Engineer: The starting design is a 113-residue nanobody against the arginine biosynthesis bifunctional protein ArgJ from Spirochaetota, with both chains numbered sequentially.

Target: MAKKIAGDGEGATHLIECNVCGAKNDEVARNLAKSVISSSLVKAAFFGKDANWGRILCAMGYSGELFTQSGTSVFFDSGAGEIEVFHKGVPLDFDEPKAKEILGETEVRIRIELEDGKGKGTAWGCDLTYDYVKINGDYRT

Starting nanobody: QVQLQESGGGLVQPGGSLRLSCAASGTSSLYFFMGWYRQAPGKERELVASIFFEDSIYYAESVEGRFTISRDNVKNTLYLQMNSLKPEDTAMYYCRDFVDQSWGQGTQVTVSS

Here is the predicted structure of the unmutated complex.
Amino acid sequence: MAKKIAGDGEGATHLIECNVCGAKNDEVARNLAKSVISSSLVKAAFFGKDANWGRILCAMGYSGELFTQSGTSVFFDSGAGEIEVFHKGVPLDFDEPKAKEILGETEVRIRIELEDGKGKGTAWGCDLTYDYVKINGDYRT
Amino acid sequence: QVQLQESGGGLVQPGGSLRLSCAASGTSSLYFFMGWYRQAPGKERELVASIFFEDSIYYAESVEGRFTISRDNVKNTLYLQMNSLKPEDTAMYYCRDFVDQSWGQGTQVTVSS
Repeated sequence: MAKKIAGDGEGATHLIECNVCGAKNDEVARNLAKSVISSSLVKAAFFGKDANWGRILCAMGYSGELFTQSGTSVFFDSGAGEIEVFHKGVPLDFDEPKAKEILGETEVRIRIELEDGKGKGTAWGCDLTYDYVKINGDYRT
Repeated sequence: QVQLQESGGGLVQPGGSLRLSCAASGTSSLYFFMGWYRQAPGKERELVASIFFEDSIYYAESVEGRFTISRDNVKNTLYLQMNSLKPEDTAMYYCRDFVDQSWGQGTQVTVSS
């Protein structure tokens, strides 16, 4: 069953933008951003309003691009504010209720700052309500 | 859903060594980004070490040079080798999978004469 009600009918609950800066070059930044936006686990986190930096980092690791994890910082922002959740390789003990408010907006940005160079890139995507639950839940055994 | 079980804690004298293990079961995503935390009585939980994929490793300054984090992907087990232990290393040690945001139950390490 979907985290929302099965048969919700809506394809997505968020428009998600991923900005990467500080990558080795623009191609790397773009590929990292695309990997994050395309990740089913990241999409599932957004559907649940979960500011899941671990899934974001995992998606970056799967991109095939080289980046320095210890120089990586991750932020979420929207009309409801901004929050840093991962700082230069270290997870933060961030304000979870605030993060949920930020992720409750229909347009949310993931901002990823690296220390590898001057490369910048952006990708856009959305979460999927019904297909997310099937993928993320392993059909909730 | 990832289940994590720590082991290897115990009572040890200053200068001694312990090796903590964290056995992981469930979905496989956890094996790419994990870490060890500790919480001493009356203190906040702190990140001790983390490992990202094969070789991106972080250590807290207080343990660098004394602790070594490693992972065995065949056994699905995360390790923390703790050498030159000091009384201030006394804490409950927790394994955490950063992808699923799962925690183990903890294993107690006590360093005292």

How does it sit?

Analyst: The structures and binding effects here are all predicted, not measured. In CDR1, F32 meets target Y62, and F33 lies against target W53, G54, L57 and F86. In CDR2, F52 covers target L57, G61, F67 and Q69, while F53, S56 and Y58 touch target G61, Q69 and V90 respectively. Framework L47 reaches target P91. In CDR3, F98 rests on target W53 and P91, and V99 touches target C58 and makes a backbone hydrogen bond to target N52.

Engineer: Does the first round, F33->P/F53->L/D100->S, weaken binding?

Analyst: Yes, greatly, by prediction. No reliable pose emerges. Two contacting rings go, along with an acid near target R55, and proline constrains the CDR1 backbone, so no single mutation can be blamed.

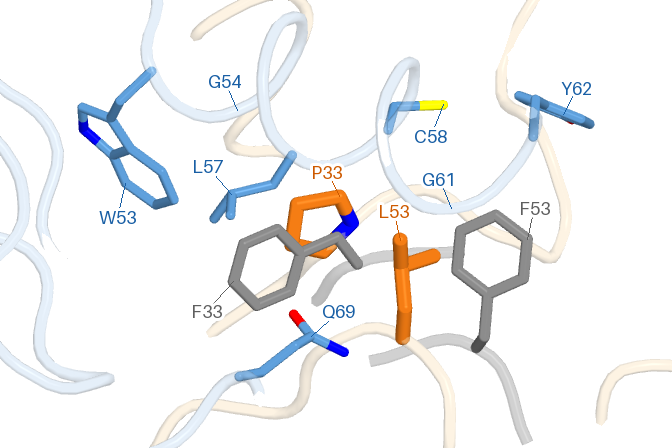
F33->P and F53->L near target W53, L57 and G61, with old side chains gray, new ones orange and target residues blue. The close-ups each come from a single predicted structure, whose polar contacts are dashed; the description keeps to bonds found in a majority of the models.

Engineer: Any binding penalty from F33->Y/V99->N/D100->K?

Analyst: Yes, a large predicted penalty. The placement becomes uncertain. Added polarity at two hydrophobic contacts could be responsible, as could a positive charge near target R55.

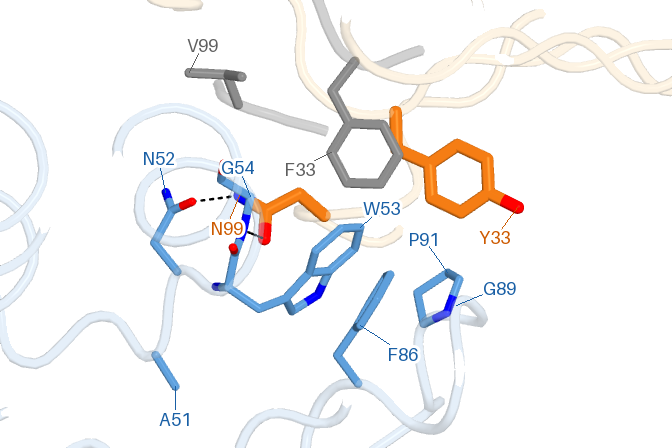
F33->Y and V99->N near target N52, W53 and F86.

Engineer: Would F98->Y help or hurt?

Analyst: It is predicted to hurt badly. The model cannot settle on a pose. Perhaps this arrangement leaves no room for a hydroxyl on the ring contacting target W53 and P91.

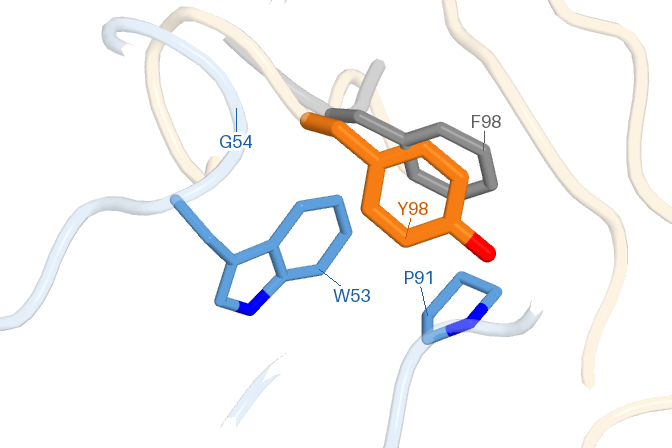
F98->Y beside target W53, G54 and P91.

Engineer: Is the nanobody weaker with F53->L alone?

Analyst: Yes, far weaker in the prediction. It has no dependable pose. F53 lies on target G61, in a helix, and a flat ring may cover glycine's exposed backbone better than branched leucine does.

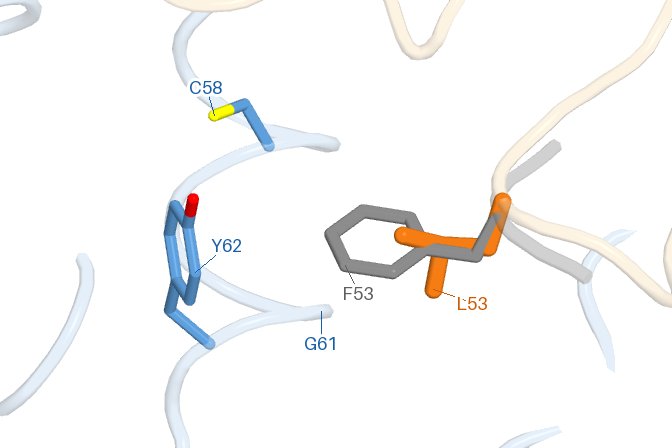
F53->L beside target C58, G61 and Y62.

Engineer: Is there a cost to T27->V/R96->E/F98->L?

Analyst: Yes, a heavy computed cost. The docking is unresolved. T27 in CDR1 has no lasting contact to lose, but R96, grazing target W53, reverses charge, and position 98 loses its ring. Their effects cannot be separated.

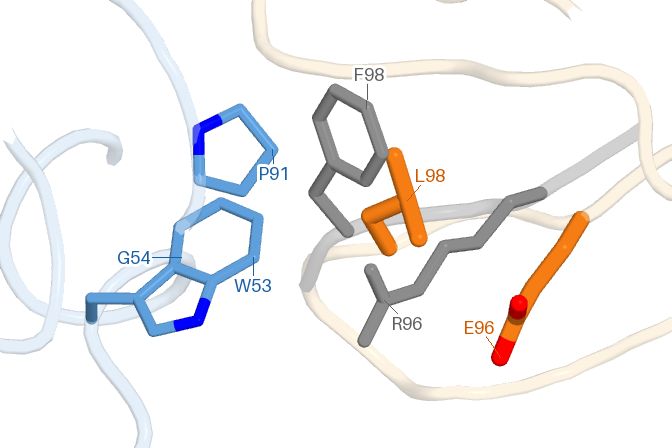
F98->L and R96->E near target W53, G54 and P91.

Engineer: Does Y58->V help or hurt?

Analyst: Neither, really, by prediction. Valine gives up tyrosine's contact with target V90 and only brushes target Q69, S70 and G89, so that ring seems dispensable. The starting design remains the current lead.

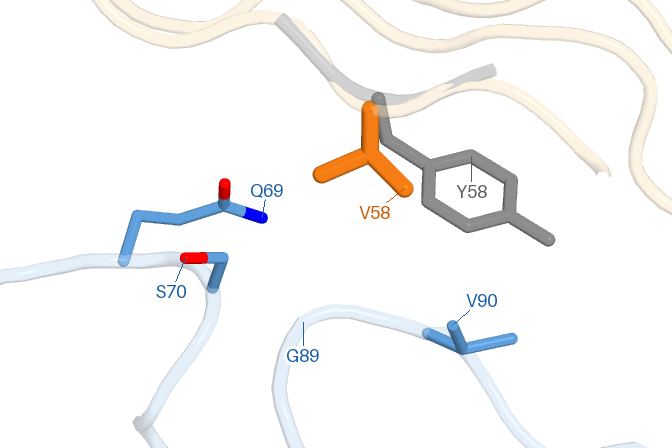
Y58->V near target Q69, G89 and V90.

Engineer: Does S56->G make a weaker binder?

Analyst: Not weaker; it is predicted to be stronger. Serine rests against target Q69, whereas glycine only skims it. The contacts don't explain the gain, though glycine may let CDR2 turn more easily. This becomes the current lead.

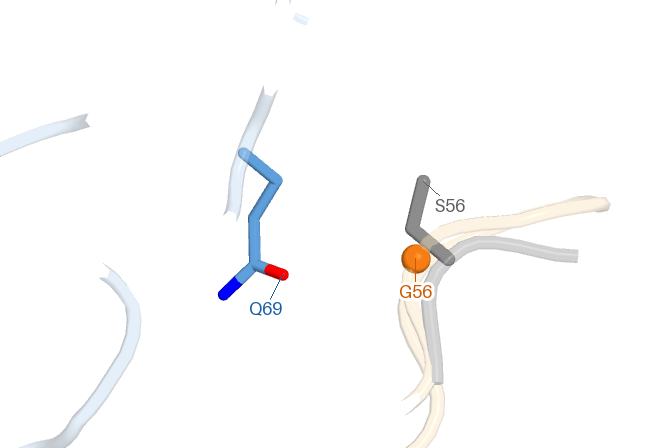
S56->G beside target Q69.

Engineer: Any penalty from F53->L/G56->A/Y58->R?

Analyst: Yes, a severe one is expected. No trustworthy pose remains. The mutations remove a ring now spanning target C58, G61 and Y62, stiffen the glycine position and put a charge near target V90. F53->L alone was already damaging in the starting design.

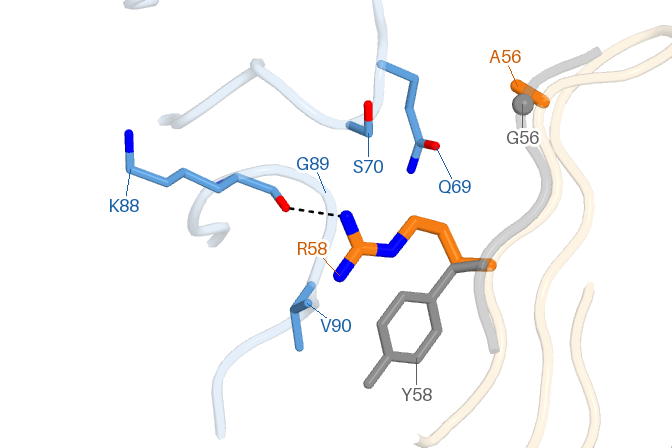
Y58->R and G56->A near target Q69, G89 and V90.

Engineer: With G56 in place, would F98->Y help or hurt?

Analyst: Hurt, and badly, in the model. Phenylalanine still contacts target W53 and P91, while the tyrosine variant again cannot be placed reliably. The glycine does not rescue it.

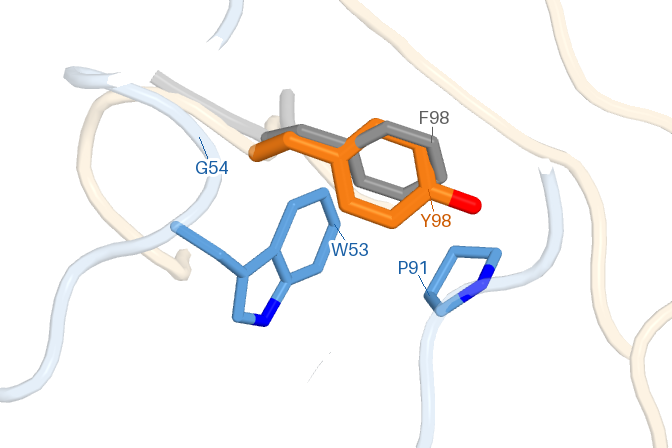
F98->Y near target W53, G54 and P91.

Engineer: Does F52->L weaken the interaction?

Analyst: No, predicted binding is far stronger. Leucine meets target W53, Q69 and F86, and F53 now covers the old F52 patch of target L57, G61, F67 and Q69, with a backbone hydrogen bond to that glutamine. F53 leaves target Y62, F33 trades target W53 and F86 for C58, and S50 in CDR2 gains target P91. The smaller side chain seems to let the interface reseat. This is now the current lead.

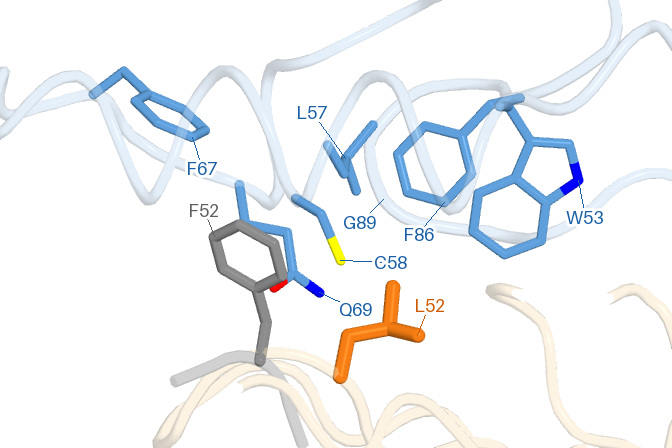
F52->L among target W53, L57, Q69 and F86.

Engineer: Is there a penalty for F53->L/G56->S/F98->Y?

Analyst: Yes, a large modelled penalty. Y98 keeps target W53 and P91, and S56 just grazes target Q69 and S70. L53 holds target Q69 but loses L57, G61 and F67, making it a plausible culprit.

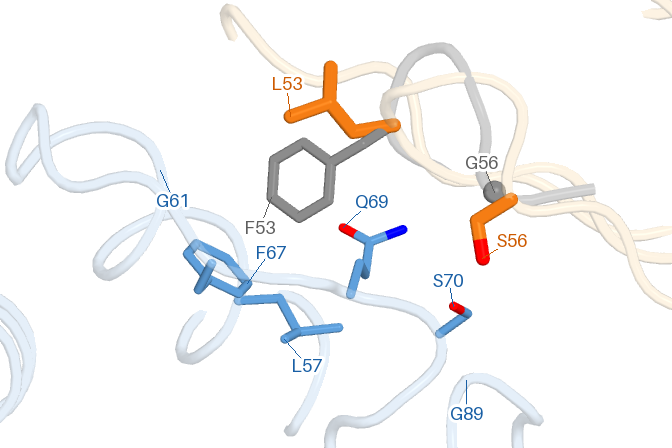
F53->L and G56->S near target L57, G61, F67 and Q69.

Engineer: Would F53->L by itself help or hurt here?

Analyst: The prediction says it hurts greatly. Leucine keeps target F67 and Q69, hydrogen bond included, but misses target L57 and G61. Spanning the whole patch appears to take the broader ring.

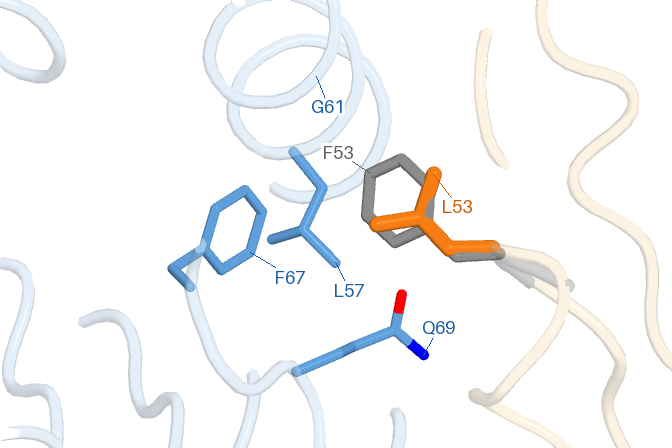
F53->L beside target L57, G61, F67 and Q69.

Engineer: Is binding weaker with R96->S?

Analyst: Yes, much weaker, as computed. The CDR3 arginine only brushes target E96, serine makes no lasting contact, and S50 loses target P91. Those changes seem small for such a drop; charge attraction or support of the loop may contribute.

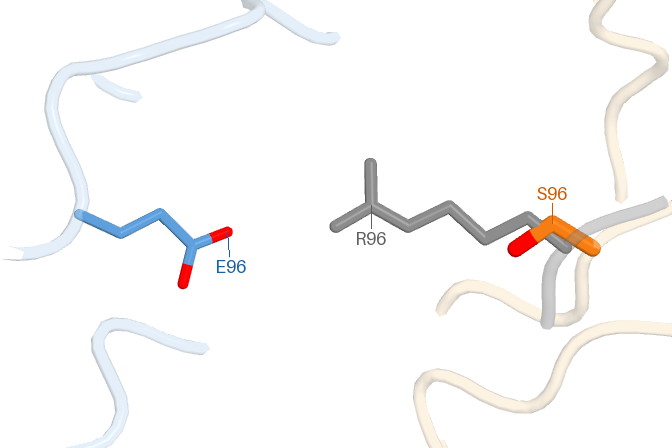
R96->S near target E96.

Engineer: Any cost from L30->F/Y58->V/F98->Y?

Analyst: None; the predictions show a bonus. In CDR1, F30 keeps leucine's packing and backbone hydrogen bond with target Y62. V58 touches target V90 and Y98 touches target W53 and P91, like their predecessors, while L47 loses target P91. The contacts neither explain the gain nor single out a mutation. Y98 is tolerated in this combination, possibly because of the reseating after F52->L. All three join the current lead.

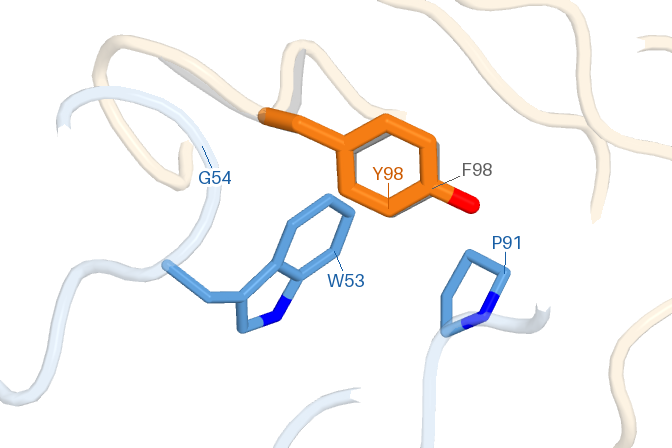
F98->Y alongside target W53, G54 and P91.

Engineer: Does F30->L/F53->D/D100->T help or hurt?

Analyst: It is expected to hurt severely. No convincing pose is found. Besides reverting position 30, it puts an acid at the largely hydrophobic F53 patch and removes the salt bridge D100 now makes with target R55. Either could be costly.

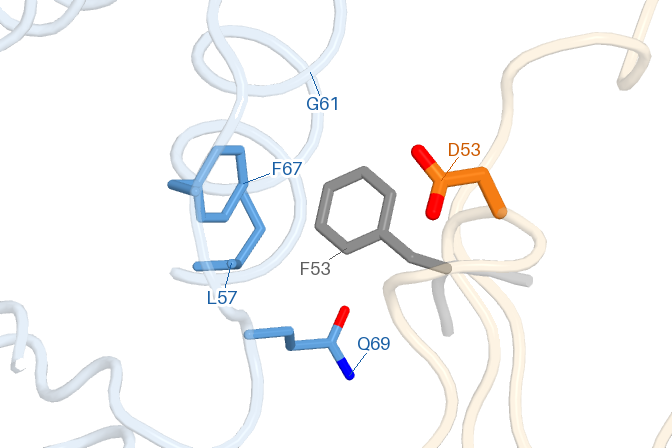
F53->D near target L57, G61, F67 and Q69.

Engineer: Does Y31->A give a weaker binder?

Analyst: Yes, weaker by prediction. This CDR1 tyrosine lies against target C58, G61 and Y62 and hydrogen-bonds to the backbone of that glycine. Alanine keeps none of this, and F30 loses its hydrogen bond to target Y62, suggesting that the ring also steadies the loop.

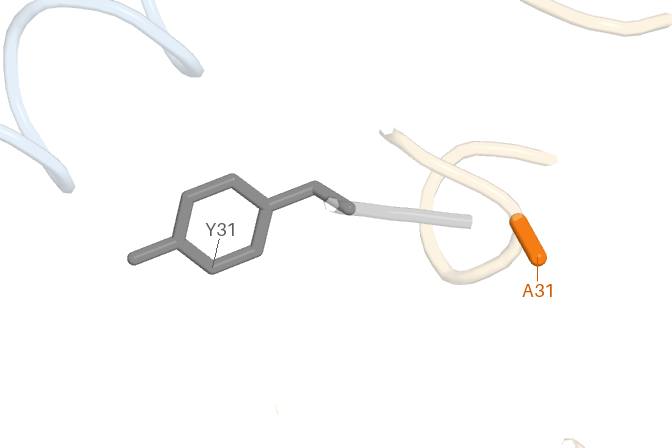
Y31->A, with the old binder laid onto the new pose and no target residue close enough to draw.

Engineer: Any penalty from S50->G?

Analyst: Yes, a large one in the model. The pose becomes unreliable. Serine's contact with target P91 may matter despite its size, or glycine may loosen the start of CDR2.

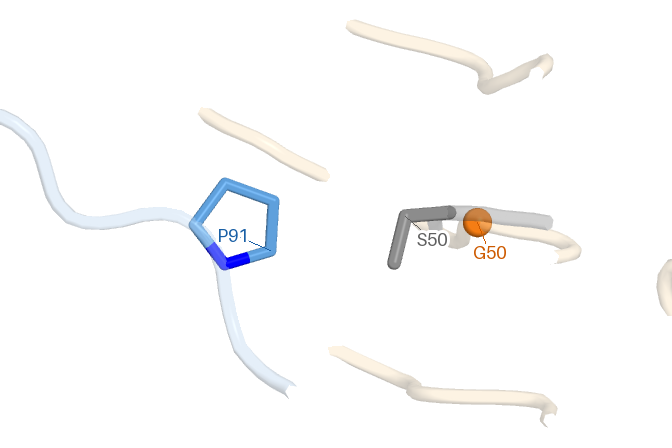
S50->G beside target P91.

Engineer: Would F33->H help or hurt?

Analyst: It hurts a great deal, by prediction. The binder has no credible placement. Phenylalanine sits on target L57 and C58, a hydrophobic surface that probably suits a smaller, polar ring poorly.

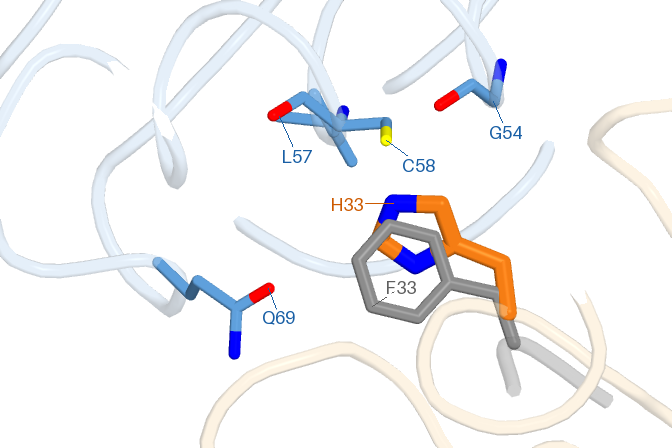
F33->H near target G54, L57, C58 and Q69.

Engineer: Which design is best overall?

Analyst: The one carrying L30->F/F52->L/S56->G/Y58->V/F98->Y. It is predicted to bind far better than the start, with a confidently modelled interface.

Final nanobody: QVQLQESGGGLVQPGGSLRLSCAASGTSSFYFFMGWYRQAPGKERELVASILFEDGIVYAESVEGRFTISRDNVKNTLYLQMNSLKPEDTAMYYCRDYVDQSWGQGTQVTVSS

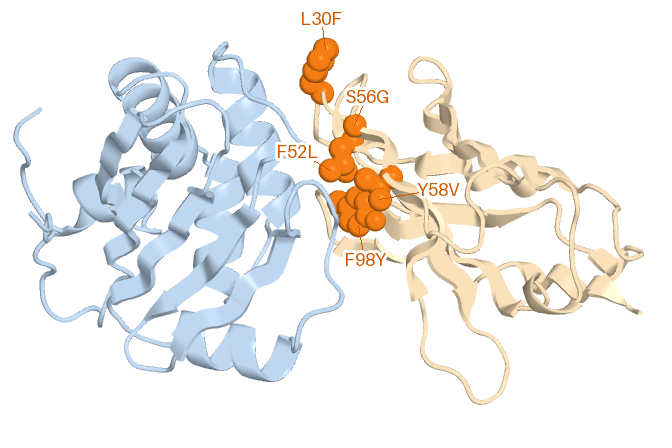
The whole final complex, with the target pale blue, the binder pale orange and side chains that differ from the start as orange spheres.

Engineer: What does this target want from a binder?

Analyst: The predictions favor aromatic cover over the target helix bearing L57, C58, G61 and Y62. Binder F33, Y31 and F53 provide it, with F53 extending to target F67 and Q69. They favor leucine over phenylalanine at binder 52, facing target W53 and F86, and glycine at 56, whose backbone hydrogen-bonds to target Q69 in the final model. Binder S50 and an aromatic at 98 meet target P91.

In CDR3, the final model has salt bridges from binder R96 to target E96 and from binder D100 to target R55, plus backbone hydrogen bonds from V99 to target N52 and R55, although D100 and V99 are never changed alone. Binder 58 accepts tyrosine or valine, and 30 leucine or phenylalanine.

The predictions argue against leucine at binder 53, histidine at 33, and trimming Y31, S50 or R96. Tyrosine at 98 calls for caution, since it fares well only alongside F30, L52 and V58.